Reshaping a minibinder against ATP synthase subunit delta

The starting design was a 66-residue minibinder with three helices, set against a helical surface of ATP synthase subunit delta from Spiroplasma. All structures here were computed, and every effect on binding is a prediction drawn from how a model judged the interface, with nothing measured.

Target sequence: MINETIVTNWSHAFFQLIVEEKEVKEYSDESVILIDLFTKYQDFLHIIDSAVLPFSEKATIIRTTFKQFAKYMVNFLLLLAQENCFCYVLLILKEFRKECNAYYGVQYGVVYSVVPLSSTQMKKLEAKVKLVTKQTVELVNKIDENLIAGVKIKVKNQVFDGSVKAQVDQLRNDLLRNNQEGR

Starting design: SLSPEELRRANQLIVRIRRMLIRIPGDDDYGDKIPALIKLLRDATRAVKRGDFDYDEYFRKANALE

Co-folded model of the target and the binder:
Amino acid sequence: MINETIVTNWSHAFFQLIVEEKEVKEYSDESVILIDLFTKYQDFLHIIDSAVLPFSEKATIIRTTFKQFAKYMVNFLLLLAQENCFCYVLLILKEFRKECNAYYGVQYGVVYSVVPLSSTQMKKLEAKVKLVTKQTVELVNKIDENLIAGVKIKVKNQVFDGSVKAQVDQLRNDLLRNNQEGR
Amino acid sequence: SLSPEELRRANQLIVRIRRMLIRIPGDDDYGDKIPALIKLLRDATRAVKRGDFDYDEYFRKANALE
Repeated sequence: MINETIVTNWSHAFFQLIVEEKEVKEYSDESVILIDLFTKYQDFLHIIDSAVLPFSEKATIIRTTFKQFAKYMVNFLLLLAQENCFCYVLLILKEFRKECNAYYGVQYGVVYSVVPLSSTQMKKLEAKVKLVTKQTVELVNKIDENLIAGVKIKVKNQVFDGSVKAQVDQLRNDLLRNNQEGR
Repeated sequence: SLSPEELRRANQLIVRIRRMLIRIPGDDDYGDKIPALIKLLRDATRAVKRGDFDYDEYFRKANALE
């Protein structure tokens, strides 16, 4: 039976680091390569998890084999070997790709307004919606002459109706505040 | 056994420890930090499995190794 906690905890740790380093695209691309490789060469996984090999030999094999990969990927593979979790590497990398795909998942939405919005205004709204939803959003502007307030934003996971003045005022306040927070 | 909230907090801390380990280059000479973090990870993981996880103890130990 697969230990879901081990797979999830390793994947989350790697993903959170890569997000912090702002290198999600590079490591996602490398994960595709490694998933294909480990699918074809599953005997390699068994060799690395073998109790017969000391870690120093496993480390030499991993560093030599994957030297062209990015540094945090190599560090990650070394740790999985050290913790006897390399047998889970394929499941962990697949889970990591799911997290990367969700991170880059484009949410499509519509901004309804009485007058056309400028590209600068659209970019500000997209940035604000991204901060709230934690997902990249692509908005299209459509005219709705029946709006009482200036804008109504619909995104698949959240709705910011223009008729809800408190929600619009909250978003507007967050957008208009220049973060002068000390630090 | 751990409550759902206690388990969630424990898993968050364990994920943080794993993240700290992945950040450290494996071929550099970092003295005792890597072995200490691996010991902390193994101890915390076993404590969660047994249901006797002391969050404040592991949180303090992780902070000391950062």

The binder's first helix made most of the contact. Its Val15 lay on the target's Asn9, His12 and Ala13, and its Arg18 on Asn9 and Trp10. Binder Ile22 sat in a hydrophobic patch formed by target Trp10, Ala13, Phe14, Leu17, Phe76 and Leu79, and binder Leu21 also rested on Leu79. Alongside, the binder's Arg19 lay over target Ala13, Gln16 and Leu17, with a hydrogen bond to Gln16 and a salt bridge to Glu20, while its Arg23 covered Leu17 and paired with Glu20 and Glu21.

Backbone hydrogen bonds joined binder Ile22 and Ile24 to target Asn75, and binder Gly26 to target Arg63. From the second helix, Ile38 met the target's Gln82, Leu41 met Trp10, and Arg42 formed a salt bridge with Glu83. Every replacement below was made in the binder.

Trial 1 made the replacement Arg18Leu, and predicted affinity was far higher. The arginine in the first helix had lain against target Asn9 and Trp10; leucine kept those partners and reached Ala13 as well. Binder Asn11 began to touch and hydrogen-bond with target Asn9, and binder Leu41 came against Glu83, although Ile22 lost touch with Leu79. The arginine had had no acidic partner on the target, so the gain may have come from removing a long, charged side chain from a site that offered its charge little. This became the best design so far.

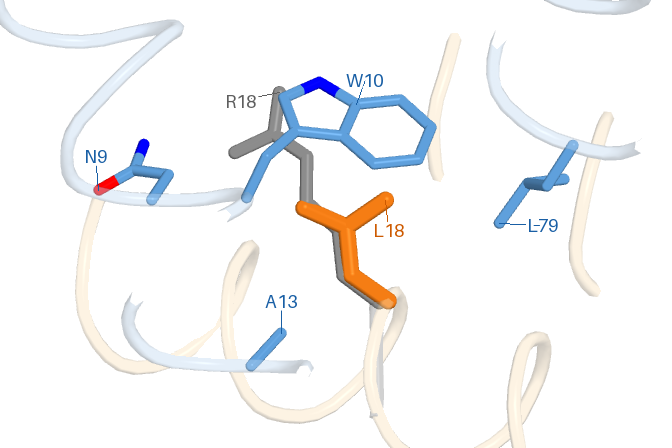
Arg18Leu beside target Asn9, Trp10, Ala13 and Leu79, with the old side chain in gray, the new one in orange and target residues in blue. In every panel, a dashed line is a polar contact in that particular model; the text goes by what most predictions agree on, which may be fewer bonds.

Trial 2 combined Gly31Ala + Ala64Pro, which left predicted affinity about where it was. Neither position, in the second and third helices respectively, held a steady contact with the target before or after. Binder Pro25 gained contact and a backbone hydrogen bond with target Asn75, while Ile22 lost Ala13. Proline usually strains a helix, but one so near the chain's end may disturb little. The pair was not kept.

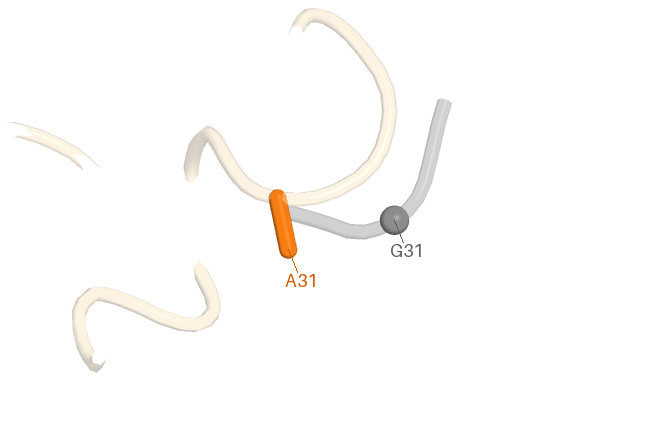
Gly31Ala, with no target residue near enough to be drawn.

In trial 3, Leu18Asp + Ile22Ser brought a large predicted loss. Leu18 had covered target Asn9, Trp10 and Ala13, and Ile22 had sat among Ala13, Phe14, Leu17 and Phe76. The variant could not be placed reliably on the target, so there were no new contacts to read. Short polar side chains would probably leave this largely nonpolar surface poorly filled, and aspartate is costly to strip of water, but the two effects could not be separated.

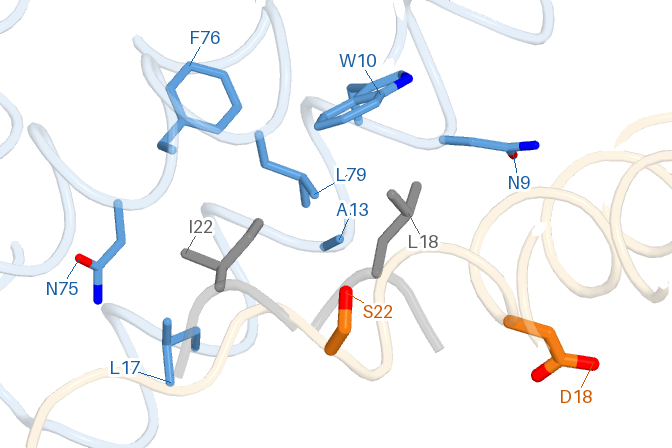
Leu18Asp + Ile22Ser laid onto the earlier design's pose, near target Asn9, Trp10, Ala13, Leu17, Phe76 and Leu79.

Asp54Thr, in trial 4, was predicted to be tolerated. This loop position had no lasting contact with the target as either residue, so dropping its negative charge left the interface with nothing obvious to gain or lose. The best design so far stayed as it was.

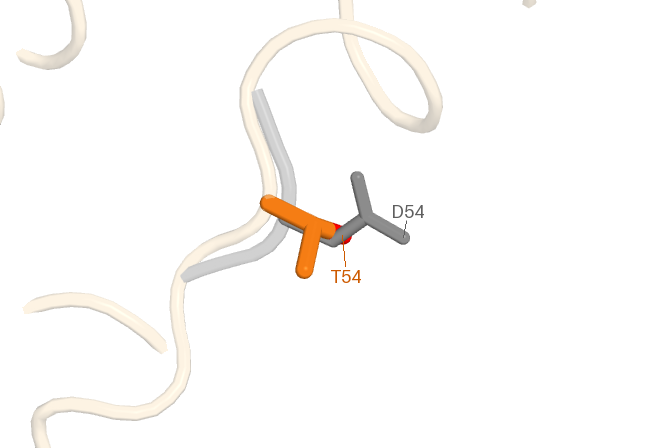
Asp54Thr, with no target residue within drawing range.

Trial 5 tested Ser3Thr, and the design ranked about the same. Threonine kept the hydroxyl and added a methyl group in the loop at the start of the chain, where neither residue engaged the target. It was not carried forward.

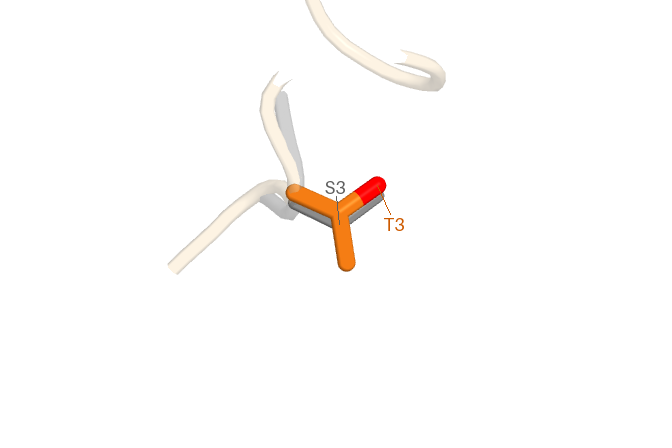
Ser3Thr, with no target residue close enough to appear.

With Ile14Arg + Leu21Arg, the design of trial 6 was expected to be a much weaker binder. Position 14 only grazed target Asn9 with either side chain. Arg21 still lay on target Leu79, as leucine had, and added a salt bridge to Glu83, but the binder's Arg42 lost its own bridge to that glutamate. Binder Leu41 also left Glu83 and Asn11 no longer rested on Asn9, though Arg19 gained contact with Glu20. The new salt bridge may thus have merely displaced an old one while putting a bulkier, charged residue on a hydrophobic spot. A contribution from Arg14 could not be excluded.

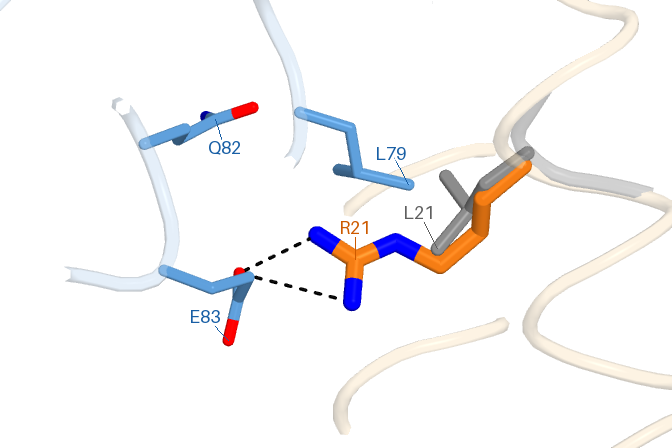
Leu21Arg next to target Leu79, Gln82 and Glu83.

Trial 7 introduced Asn11Asp + Arg23Gln, and predicted affinity was far lower. Asp11 preserved the contact and hydrogen bond with target Asn9. Gln23 still covered target Leu17, but a neutral amide could not reproduce the salt bridges to Glu20 and Glu21, and binder Arg19 lost its hydrogen bond to Gln16. The missing charge pairs were the likeliest cause, although both replacements made the binder more negative and neither was tried alone.

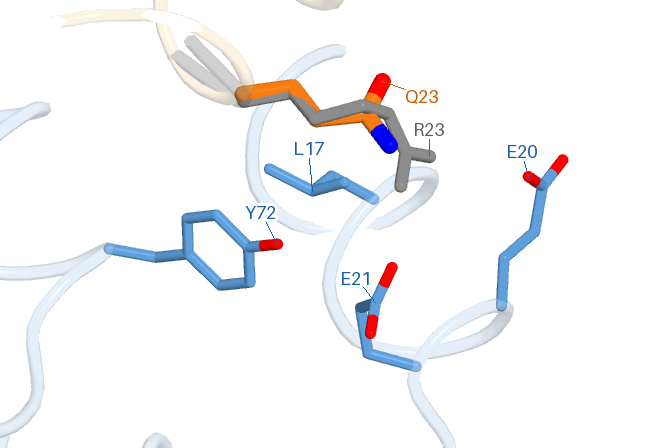
Arg23Gln with target Leu17, Glu20, Glu21 and Tyr72.

In trial 8, the single replacement Leu21Phe was predicted to be severely damaging. Leucine had rested on target Leu79, whereas phenylalanine gave no trustworthy bound arrangement. Both residues are hydrophobic, which suggested that size and shape mattered here: a rigid ring may not fit where the branched leucine did. The arginine of trial 6 was also larger than leucine, consistent with limited room.

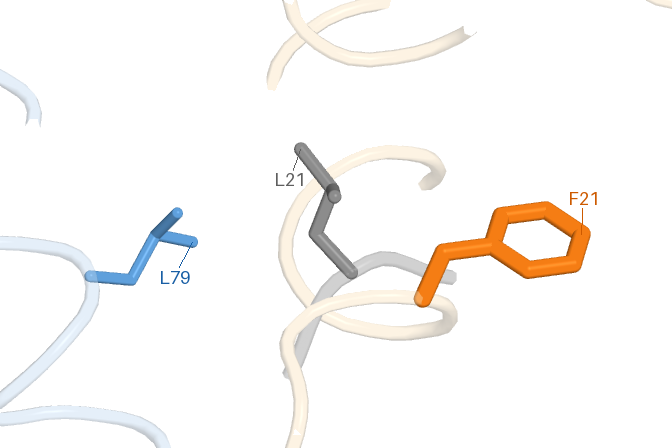
Leu21Phe laid onto the earlier design's pose, beside target Leu79.

Trial 9 paired Leu18Ile + Glu66Asp, with no clear predicted gain or loss. Isoleucine met target Asn9, Trp10 and Ala13 just as leucine had, and the chain's terminal residue made no steady contact in either form. Position 18 apparently accepted either branching pattern. Leucine stayed in the best design so far.

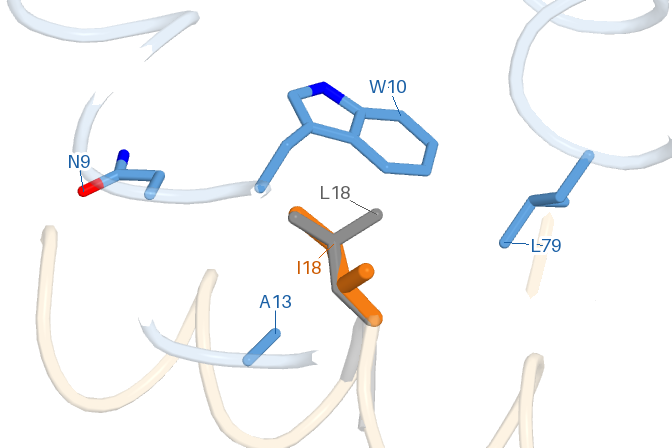
Leu18Ile against target Asn9, Trp10, Ala13 and Leu79.

Trial 10 made Pro25Met + Leu41Asp, and the result was expected to be a stronger binder. Proline, in the loop after the first helix, had only brushed target Asn75. Methionine spread across Phe55, Asn75, Leu78, Leu79 and Gln82 and made a backbone hydrogen bond to Asn75. Its long, flexible, nonpolar side chain seemed well suited to this extension of the hydrophobic patch.

In the second helix, Asp41 replaced leucine's contact with target Glu83 by a negative charge close to it, normally an unfavorable arrangement. Binder Arg42 gained a hydrogen bond to the backbone of Gln82, and Leu18 lost Ala13. The contacts pointed to methionine as the source of the gain, but no variant isolated it. Both replacements were carried forward in the new best design so far.

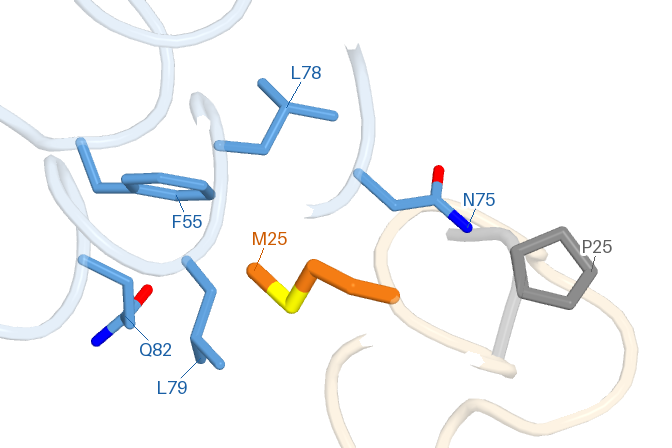
Pro25Met among target Phe55, Asn75, Leu78, Leu79 and Gln82, with the old binder laid onto the new pose.

After Asp28Pro + Asn63Asp in trial 11, predicted affinity was essentially unchanged. Neither the loop position nor the one in the third helix had a steady target partner, before or after. Stiffening the loop and moving a negative charge to another part of the binder brought no evident benefit, and the pair was dropped.

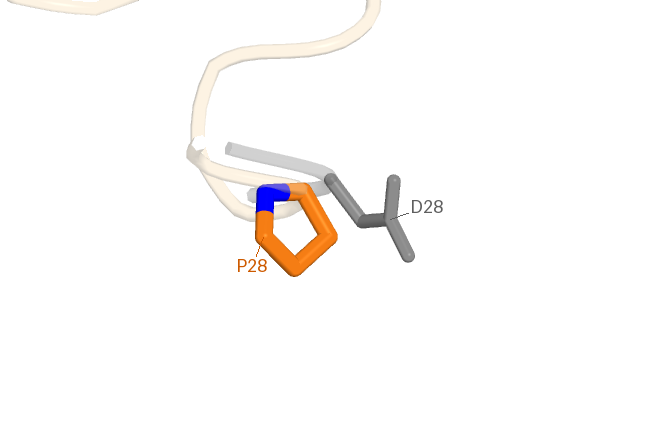
Asp28Pro, with no target residue near enough to show.

Trial 12 tested Gln12Glu + Ile38Leu, which was predicted to be tolerated. Position 12 lay in the first helix but made no steady target contact. Leu38 kept isoleucine's contact with target Gln82 and also touched Glu83. Extra nonpolar contact with these polar residues was presumably worth little, and neither replacement was kept.

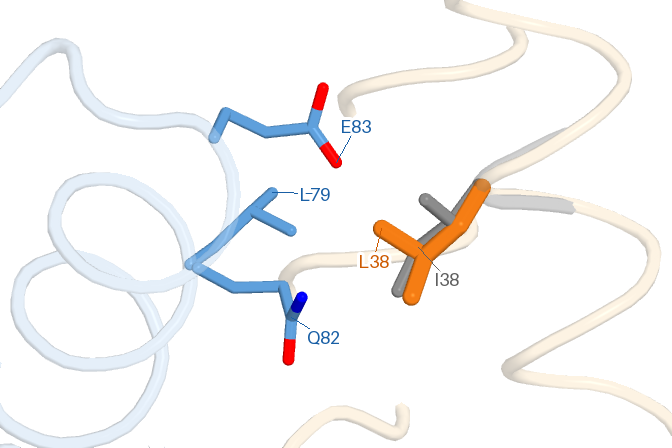
Ile38Leu near target Leu79, Gln82 and Glu83.

In trial 13, Ile24Phe + Met25Tyr ranked about level with the best design so far. Ile24 had been just in touch with target Asn75, and phenylalanine held no steady contact. Tyr25 retained Asn75, Leu78, Leu79 and the backbone hydrogen bond, gave up Phe55, and hydrogen-bonded to Gln82. Binder Ile22 regained Trp10 and Leu79, while Ile38 and Arg42 lost their links to Gln82. These exchanges seemed to balance, suggesting that position 25 could hold more than one kind of large side chain. Ile24 and Met25 remained.

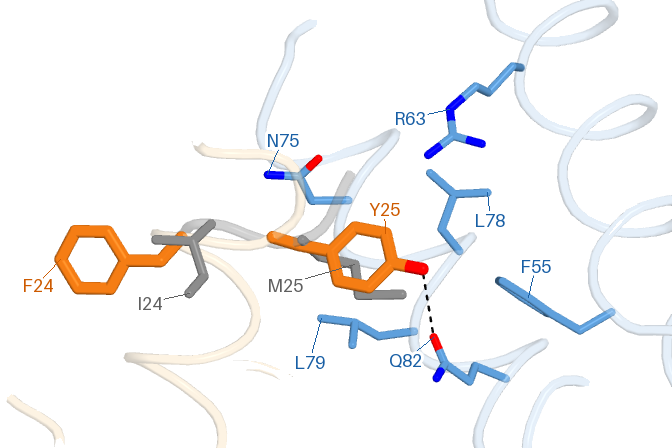
Ile24Phe + Met25Tyr with target Phe55, Arg63, Asn75, Leu78, Leu79 and Gln82.

Arg19Phe + Ile38Tyr, in trial 14, led to a large predicted loss. Phe19 still lay on target Gln16 and Leu17, but lacked arginine's contact with Ala13, its hydrogen bond to Gln16 and its salt bridge to Glu20. Tyr38 reached beyond Gln82 to Leu79 and Glu83, hydrogen-bonding to the latter. Elsewhere, binder Arg23 lost its bridge to Glu21, and the hydrogen bonds from Asn11 to Asn9 and from Arg42 to Gln82 disappeared. Losing the polar network around Arg19 was a plausible cause, though the bulky tyrosine may also have unsettled the fit.

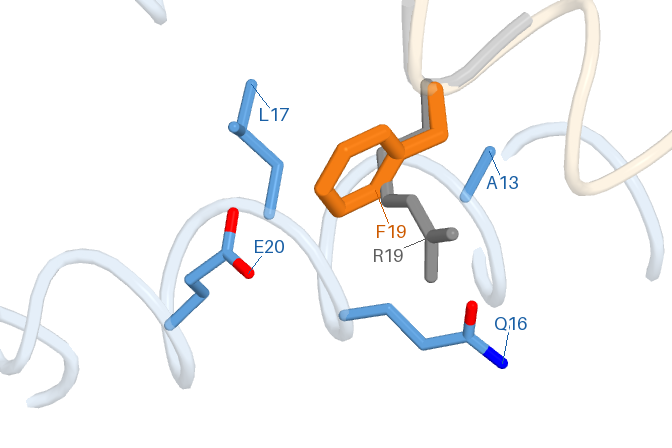
Arg19Phe over target Ala13, Gln16, Leu17 and Glu20.

Trial 15 combined Arg19Lys + Ile22Asp, and the design ranked far worse. No dependable pose emerged to compare with Arg19's hold on target Gln16 and Glu20, or with Ile22's seat among Ala13, Phe14, Leu17 and Phe76. Lysine preserves the positive charge, whereas aspartate would put a carboxylate into a hydrophobic patch. That made position 22 the stronger suspect, in line with trial 3, but left open whether lysine alone would serve at 19.

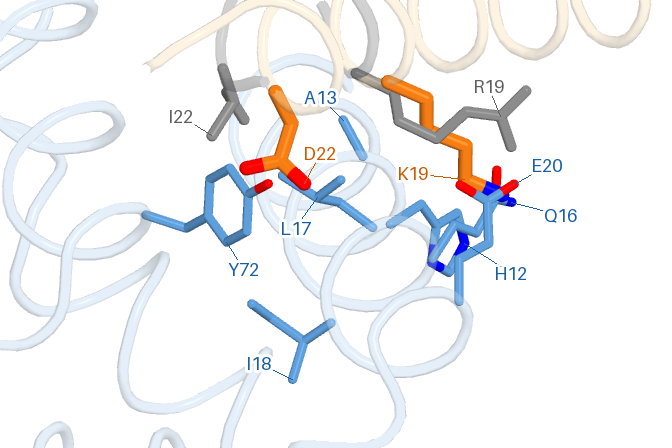
Arg19Lys + Ile22Asp laid onto the earlier design's pose, near target His12, Ala13, Gln16, Leu17, Glu20 and Tyr72.

Trial 16 made Ala10Gly, with little effect on predicted affinity. Neither residue held a contact with the target. Glycine generally favors helices less than alanine does, but any such cost to the first helix did not show in the outcome. Alanine was retained.

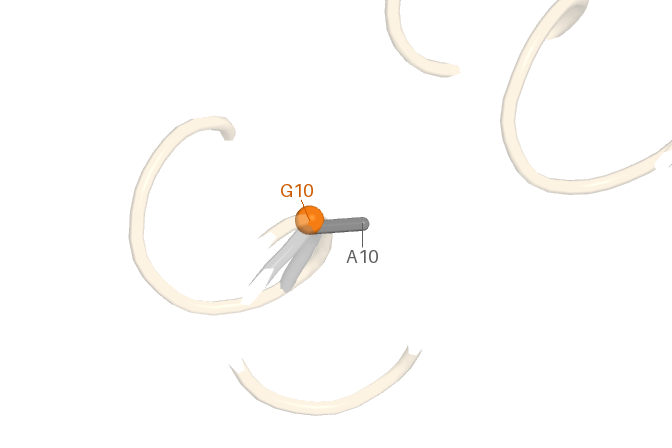
Ala10Gly, with no target residue close enough to be drawn.

Glu66Asn, in trial 17, was predicted to be neutral. The terminal residue had no steady target partner with or without its side-chain charge, echoing the aspartate of trial 9. The best design so far was unchanged.

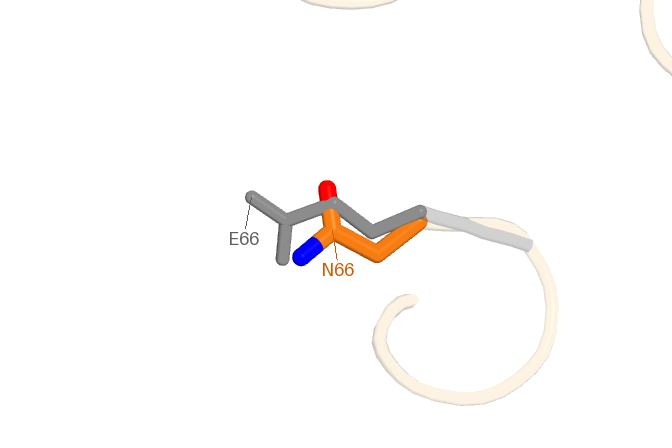
Glu66Asn, with no target residue in drawing range.

In trial 18, Leu18Gln + Ile38Val was expected to bind about as well as the best design so far. Gln18 kept leucine's contacts with target Asn9 and Trp10 and added a hydrogen bond to the Trp10 backbone. The smaller Val38 only skimmed Gln82 and Glu83. Binder Ile22 regained Trp10, and Arg42 lost its hydrogen bond to Gln82. That a polar glutamine was accepted suggested that the gain in trial 1 owed more to shedding arginine's charge or length than to hydrophobicity itself. The pair was not kept.

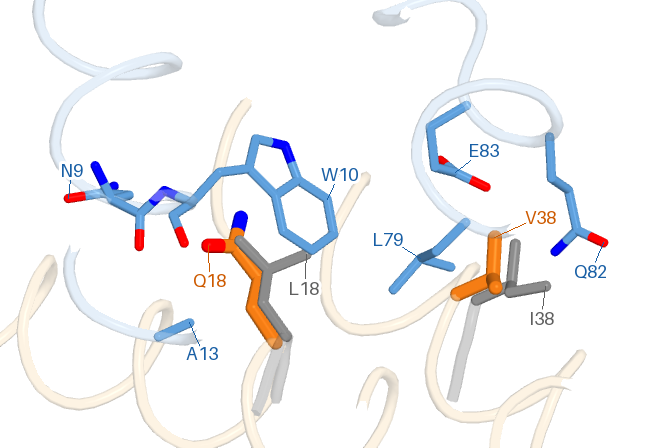
Leu18Gln + Ile38Val with target Asn9, Trp10, Ala13, Leu79, Gln82 and Glu83.

The best design overall was that of trial 10, carrying Arg18Leu + Pro25Met + Leu41Asp. Its predicted affinity was far higher than that of the starting design, and its interface was modelled with confidence.

Final design: SLSPEELRRANQLIVRILRMLIRIMGDDDYGDKIPALIKLDRDATRAVKRGDFDYDEYFRKANALE

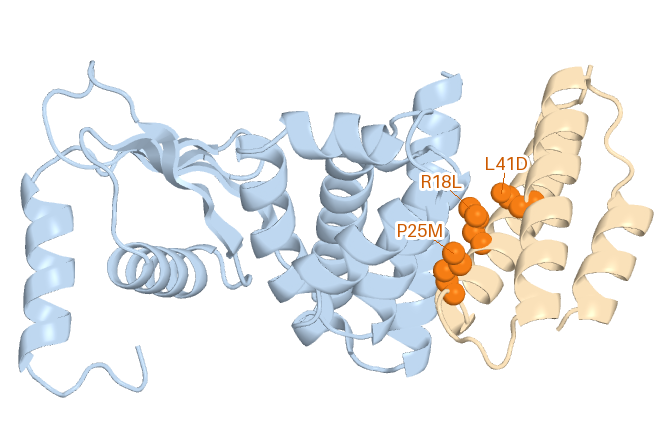
The whole final complex, with the target in pale blue, the binder in pale orange and the side chains that differ from the start as orange spheres.

For this target, the predictions favored a hydrophobic center bordered by well-matched polar contacts. The center was binder Ile22 against target Ala13, Phe14, Leu17 and Phe76, with Leu21 on Leu79. Position 18, beside target Asn9 and Trp10, suited a medium-sized, uncharged residue such as leucine, isoleucine or glutamine. Position 25 suited a large side chain, methionine or tyrosine, reaching target Leu78 and Leu79. At the border, the favored designs kept Arg19 and Arg23 facing target Glu20 and Glu21, and Arg42 facing Glu83. Binder Asn11 and Val15 added contacts around target Asn9, but Val15 and Arg42 were never varied. Position 38 accepted isoleucine, leucine or valine, and the value of Asp41 remained unresolved.

The predictions argued most directly against arginine at 18 and phenylalanine at 21. On the less certain evidence of paired replacements, they also disfavored arginine at 21, small polar or acidic residues at 22, aspartate at 18, and removing the positive charge at 19 or 23. Variants changed only at positions away from the target offered no predicted gain.